# Fitting a minibinder to a YHS domain

How does a small helical protein hold a surface that mixes oily side chains with charges of both signs? Burying nonpolar atoms helps, but burying a charge without a partner is costly. That was the problem posed by this site on a YHS domain-containing protein from Verrucomicrobiae.

The target sequence: MKTLHGCLAACILLASCAQDAEQPTAHAVSRIAPPKPKPAPMPYPLETCLVTDDDLDEMDERVSTVHRGQTFEFCCKPCLAKFKKHPEKYAAIFSSKQ

The starting binder, 68 residues long: SKKARALAYMEAYGKKGSYGLMKMYHELRKENPEQKELIEEIEELLMELDDEEDEALMEKIFDTIEKL

The binder's second and third helices, and the loop after them, faced acidic target loops around D54 and E61, a nonpolar stretch around P78, and the lysines K82 and K85. Nobody measured binding; every structure and outcome here came from a predictive model.

## 1. S18E and Y19I

On the binder's second helix, S18 grazed target K82, while Y19 lay against V51, T52 and K82 and hydrogen-bonded to Y90. Carrying S18E and Y19I, the binder was predicted to attach more firmly, and this mutant became the running best. E18 formed a salt bridge with K82, and I19 kept V51 and T52. Either charge pairing or a more compact fit could have helped.

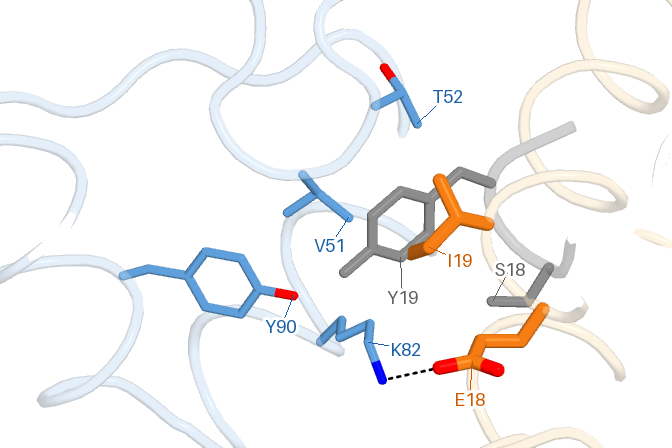
S18E and Y19I near target V51, T52, K82 and Y90, with old side chains gray, new ones orange and target residues blue. These views use one predicted model apiece and draw its polar contacts as dashes; the text goes by what most predictions agree on, which may be fewer bonds.

## 2. L49H

Binder L49, in the loop after the third helix, hydrogen-bonded to target K85 through the backbone. Once L49H was introduced, modelled binding became weaker. Histidine hardly reached K85, and the bond disappeared, perhaps because the new side chain shifted the loop.

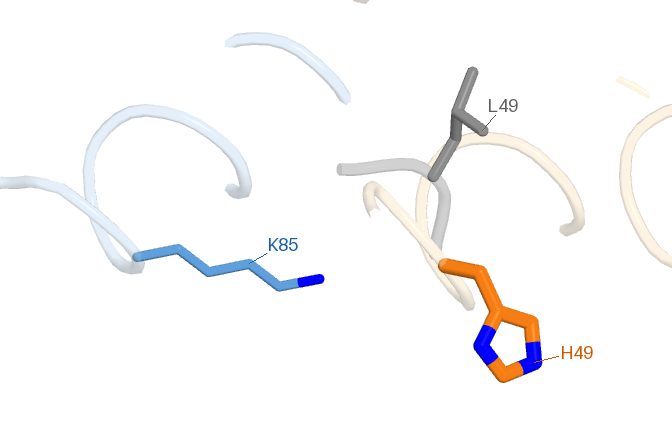
L49H beside target K85.

## 3. E18W and D50Q

Binder E18 and the loop residue D50 both paired with target K82; D50 also touched K85 and hydrogen-bonded to H86. Consider E18W with D50Q, which tended to worsen predicted binding. Tryptophan spread over V51, P78, C79 and K82, but both salt bridges went, as did the H86 bond. The extra packing apparently could not repay those polar losses.

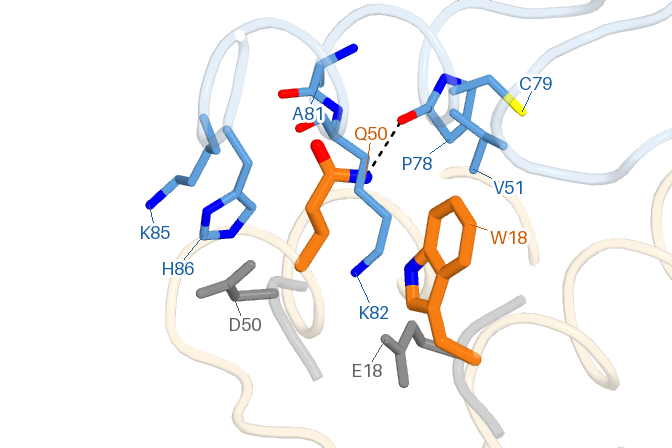
E18W and D50Q among target V51, P78, K82, K85 and H86.

## 4. K30L and E43M

Binder K30, on the second helix, brushed target E58 and M59, and E43, on the third, rested on K77 and P78. Adding K30L and E43M was expected to make binding far weaker. The model found no reliable arrangement of the complex, so there were no contacts to explain the result or apportion blame.

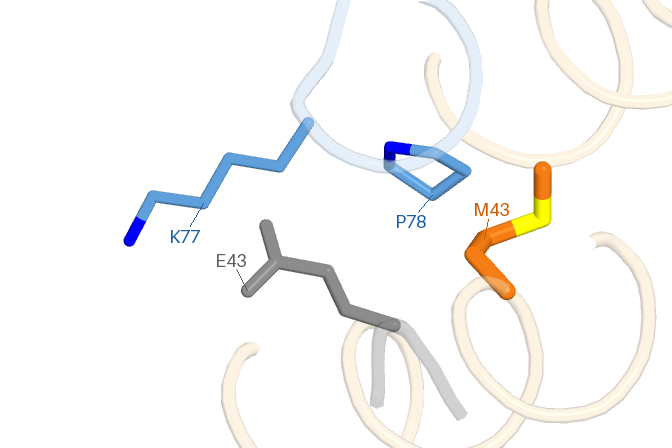
E43M near target K77 and P78, with the mutant laid onto the earlier design's pose.

## 5. I19S and M47Y

Binder I19 covered target V51 and T52, while M47, on the third helix, lay across K77, P78 and A81. I19S with M47Y, compared with the running best, was predicted to reduce affinity sharply. Again the binder's placement was uncertain. Serine may have offered too little nonpolar surface, or tyrosine too much bulk.

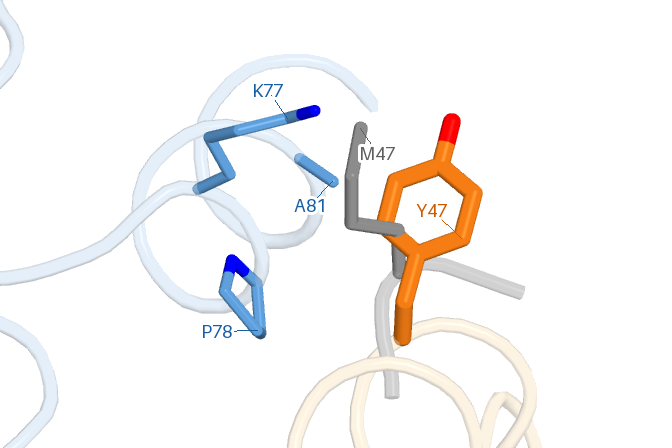
M47Y with target K77, P78 and A81.

## 6. L49D and D50S

In the binder's loop, L49 held target K85 through the backbone, and D50 engaged K82, K85 and H86. Carrying L49D and D50S, the binder was expected to attach less firmly. D49 touched K85 without the hydrogen bond, and S50 only skimmed K82. Moving the acid one position along evidently did not rebuild the network.

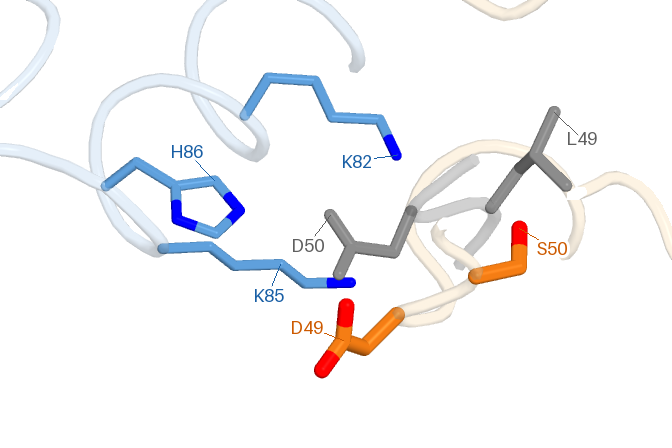
L49D and D50S facing target K82, K85 and H86.

## 7. M22I and E52D

Binder M22, on the second helix, sat against target P78, C79 and K82; the binder's loop residue E52 had no lasting partner. Once M22I and E52D were introduced, predicted binding became tighter, and both were carried forward. I22 kept P78 and C79, while D52 stayed clear of the target. A less flexible side chain might suit this patch, but the contacts showed no obvious gain.

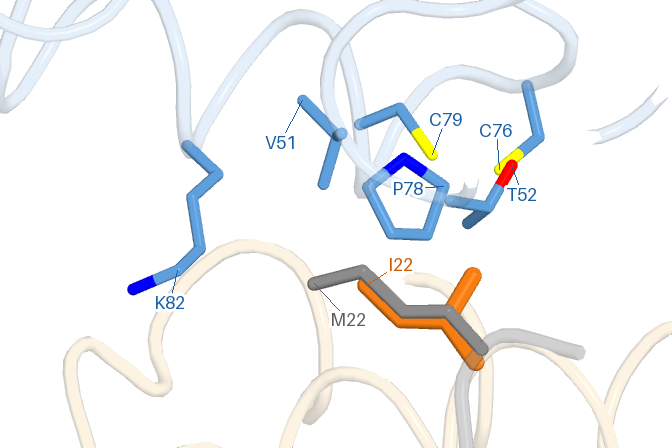
M22I with target T52, P78, C79 and K82.

## 8. K23Y and E48Q

Binder K23, on the second helix, hydrogen-bonded to the backbone of target T52 and paired with D54. E48, on the third, made a backbone bond to K85. Consider K23Y with E48Q, which tended to worsen computed binding. Q48 preserved its bond, but Y23 left T52 and merely packed and hydrogen-bonded with D54. Binder D50 also lost its salt bridge to K82, so the cost may have been shared.

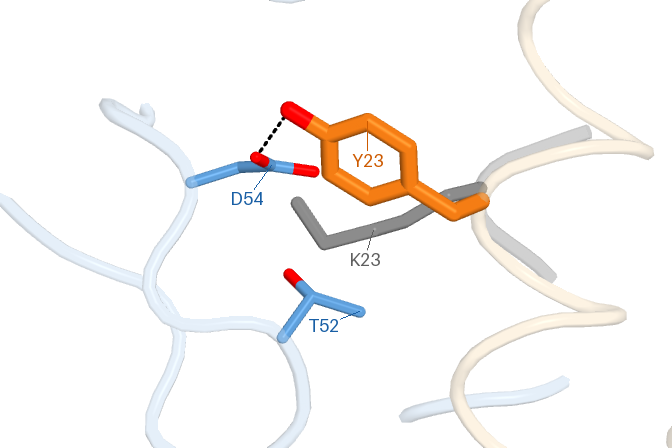
K23Y beside target T52 and D54.

## 9. K23F and E43D

Binder K23 spanned target T52 and D54, while E43 lay on K77 and P78, near the like-charged E61. Adding K23F and E43D was predicted to make binding much weaker. F23 touched only D54, D43 only P78, and binder E48 and D50 lost backbone bonds. A nonpolar ring against an aspartate was plausibly part of the trouble.

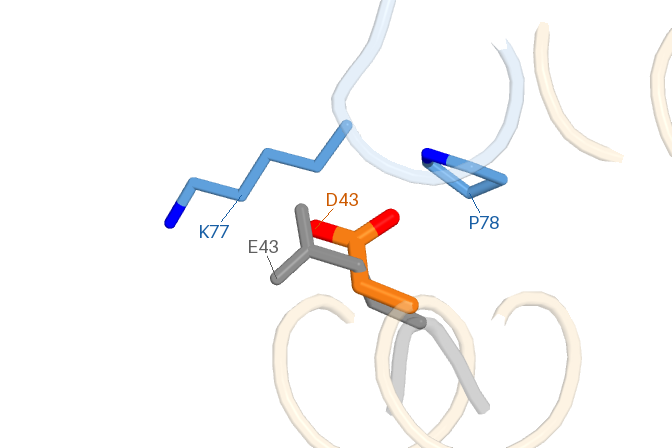
E43D near target K77 and P78.

## 10. K16D and L46Q

Binder K16, in the loop before the second helix, sat near the like-charged target K89, and L46, on the third helix, touched P78. K16D with L46Q, compared with the running best, was predicted to reduce affinity. D16 found no partner, and Q46 still met P78. A polar amide probably suited the proline ring less well than leucine, though neither change was tested alone.

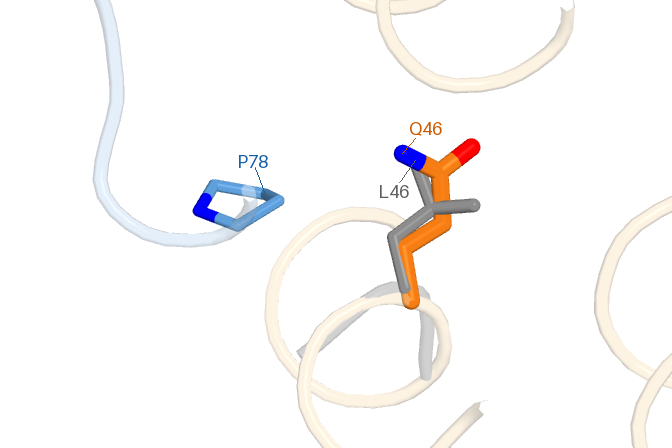
L46Q against target P78.

## 11. E43D

Here binder E43, resting on target K77 and P78, was shortened on its own. Carrying E43D, the binder was modelled as attaching less firmly. Aspartate lost K77 yet stayed near E61, and binder I22 came off P78 and C79. With charge unchanged, reach seemed to matter. The larger loss in mutant 9 suggested that K23F had added its own penalty.

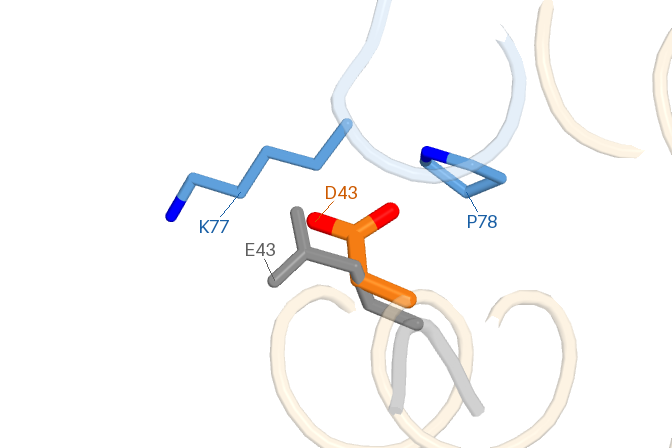
E43D alone, with target K77 and P78.

## 12. R29K

Binder R29, on the second helix, formed salt bridges with target D60 and E61. Once R29K was introduced, predicted binding became neither appreciably tighter nor weaker, and the running best stood. Lysine only brushed E61. Those bridges were apparently worth little, perhaps because water competed for the charges.

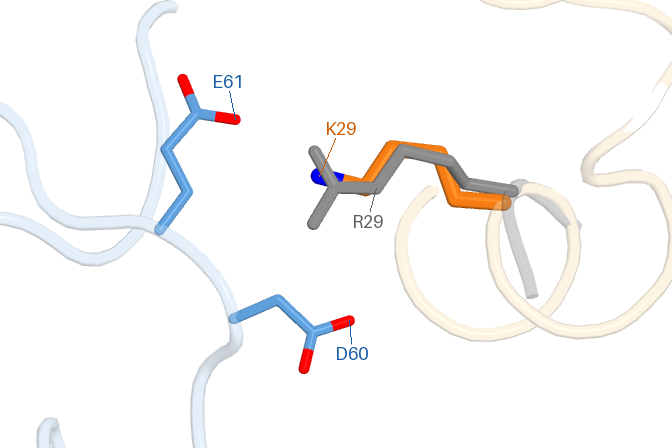
R29K near target D60 and E61.

## 13. E18A

Binder E18 packed against target K82 and paired with its charge. Consider E18A, which tended to leave predicted binding about where it was; the running best kept its glutamate. Alanine scarcely touched K82, so this bridge also looked dispensable. That hinted that Y19I had mattered more in mutant 1, although the background had since changed.

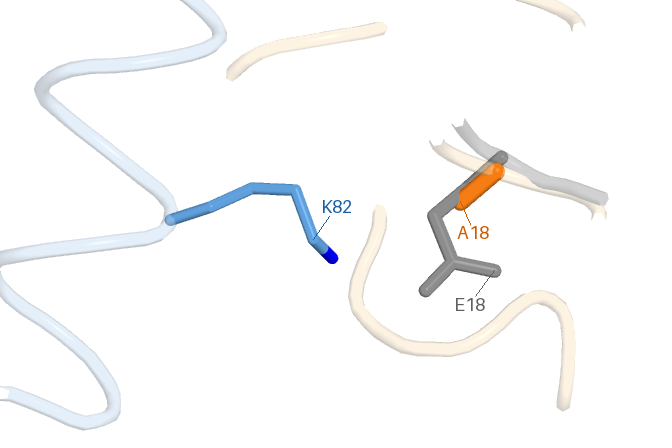
E18A beside target K82.

## 14. M47F

Binder M47 covered target K77, P78 and A81 and made a backbone bond to K85. Adding M47F was expected to make binding weaker. Phenylalanine kept K77 and A81 but lost P78, and binder positions 47 and 48 both lost their K85 bonds. A rigid ring probably fitted worse than flexible methionine, consistent with the tyrosine in mutant 5.

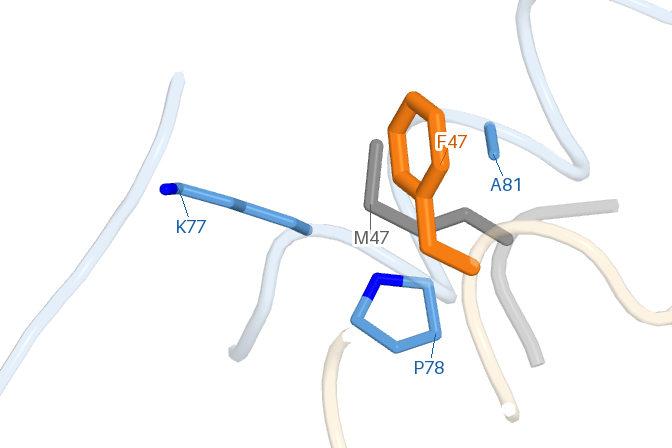
M47F with target K77, P78 and A81.

## 15. R29Y

Binder R29 still paired with target D60 and E61. R29Y, compared with the running best, was predicted to enhance affinity, and it was kept. Tyrosine packed against M59 and D60 and hydrogen-bonded to D60, while binder Y25 settled onto M59, C76 and P78. The ring likely supplied packing that neither arginine nor lysine had offered.

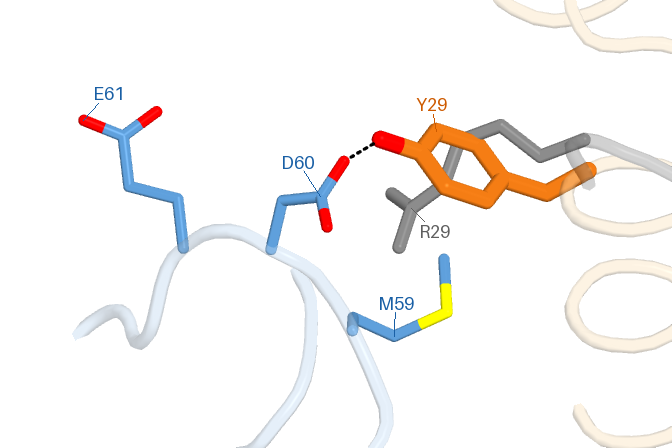
R29Y near target M59, D60 and E61.

## 16. K16E and E27A

Binder K16 now had no persistent target contact, and E27, on the second helix, lay near the like-charged target E58. Carrying K16E and E27A, the binder was predicted to attach more firmly, and both changes were kept. Neither new residue held the target, and binder K23 lost its bridge to D54. Relief of repulsion with E58 was a plausible reason, though the pair was never separated.

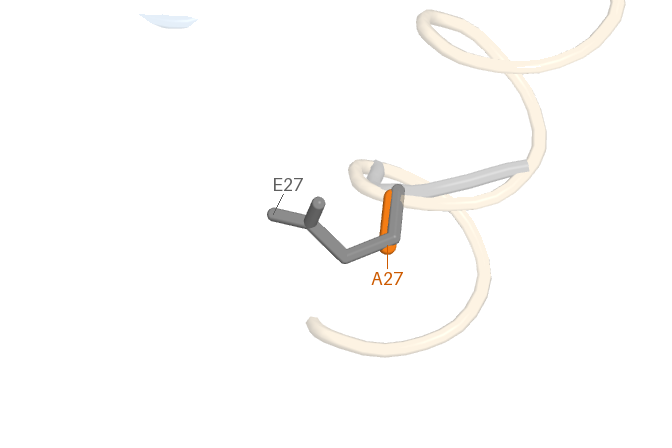
E27A, with no target residue close enough to be drawn.

## What this target wants

Mutant 16 was the best overall, with a confidently modelled interface and far better predicted binding than the start. It carried K16E, S18E, Y19I, M22I, E27A, R29Y and E52D.

The final sequence: SKKARALAYMEAYGKEGEIGLIKMYHALYKENPEQKELIEEIEELLMELDDDEDEALMEKIFDTIEKL

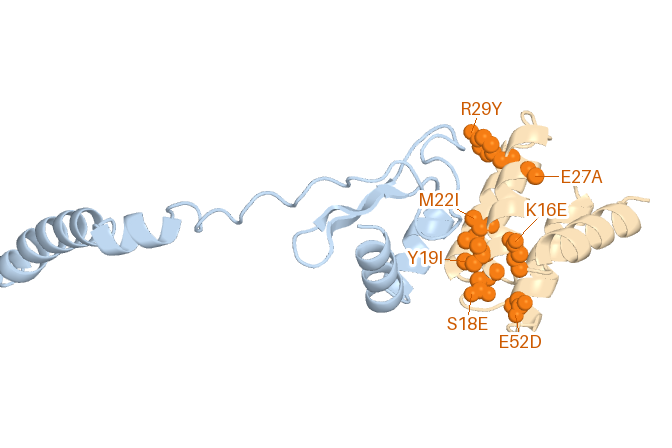
The final complex, with the target pale blue, the binder pale orange and side chains that differ from the start as orange spheres.

The predictions favored a nonpolar center: compact binder I19 and I22 over target V51, T52, P78 and C79, with L46 and flexible M47 around P78. Toward the acidic loop, they favored aromatic packing on target M59 from binder Y25, H26 and Y29, the last also hydrogen-bonding to D60.

Among polar residues, the better designs kept binder D50 against target K82 and H86, backbone bonds from positions 47 to 49 to K85, lysine at 23 beside T52, and a full-length glutamate at 43 reaching K77. The salt bridges from binder positions 18 and 29 appeared optional.

The predictions argued against phenylalanine at binder position 47, aspartate at 43 and histidine at 49. On the weaker evidence of paired changes, they also discouraged rings at 23, polar residues at 19 or 46, an acid at 27 facing target E58, and giving up D50.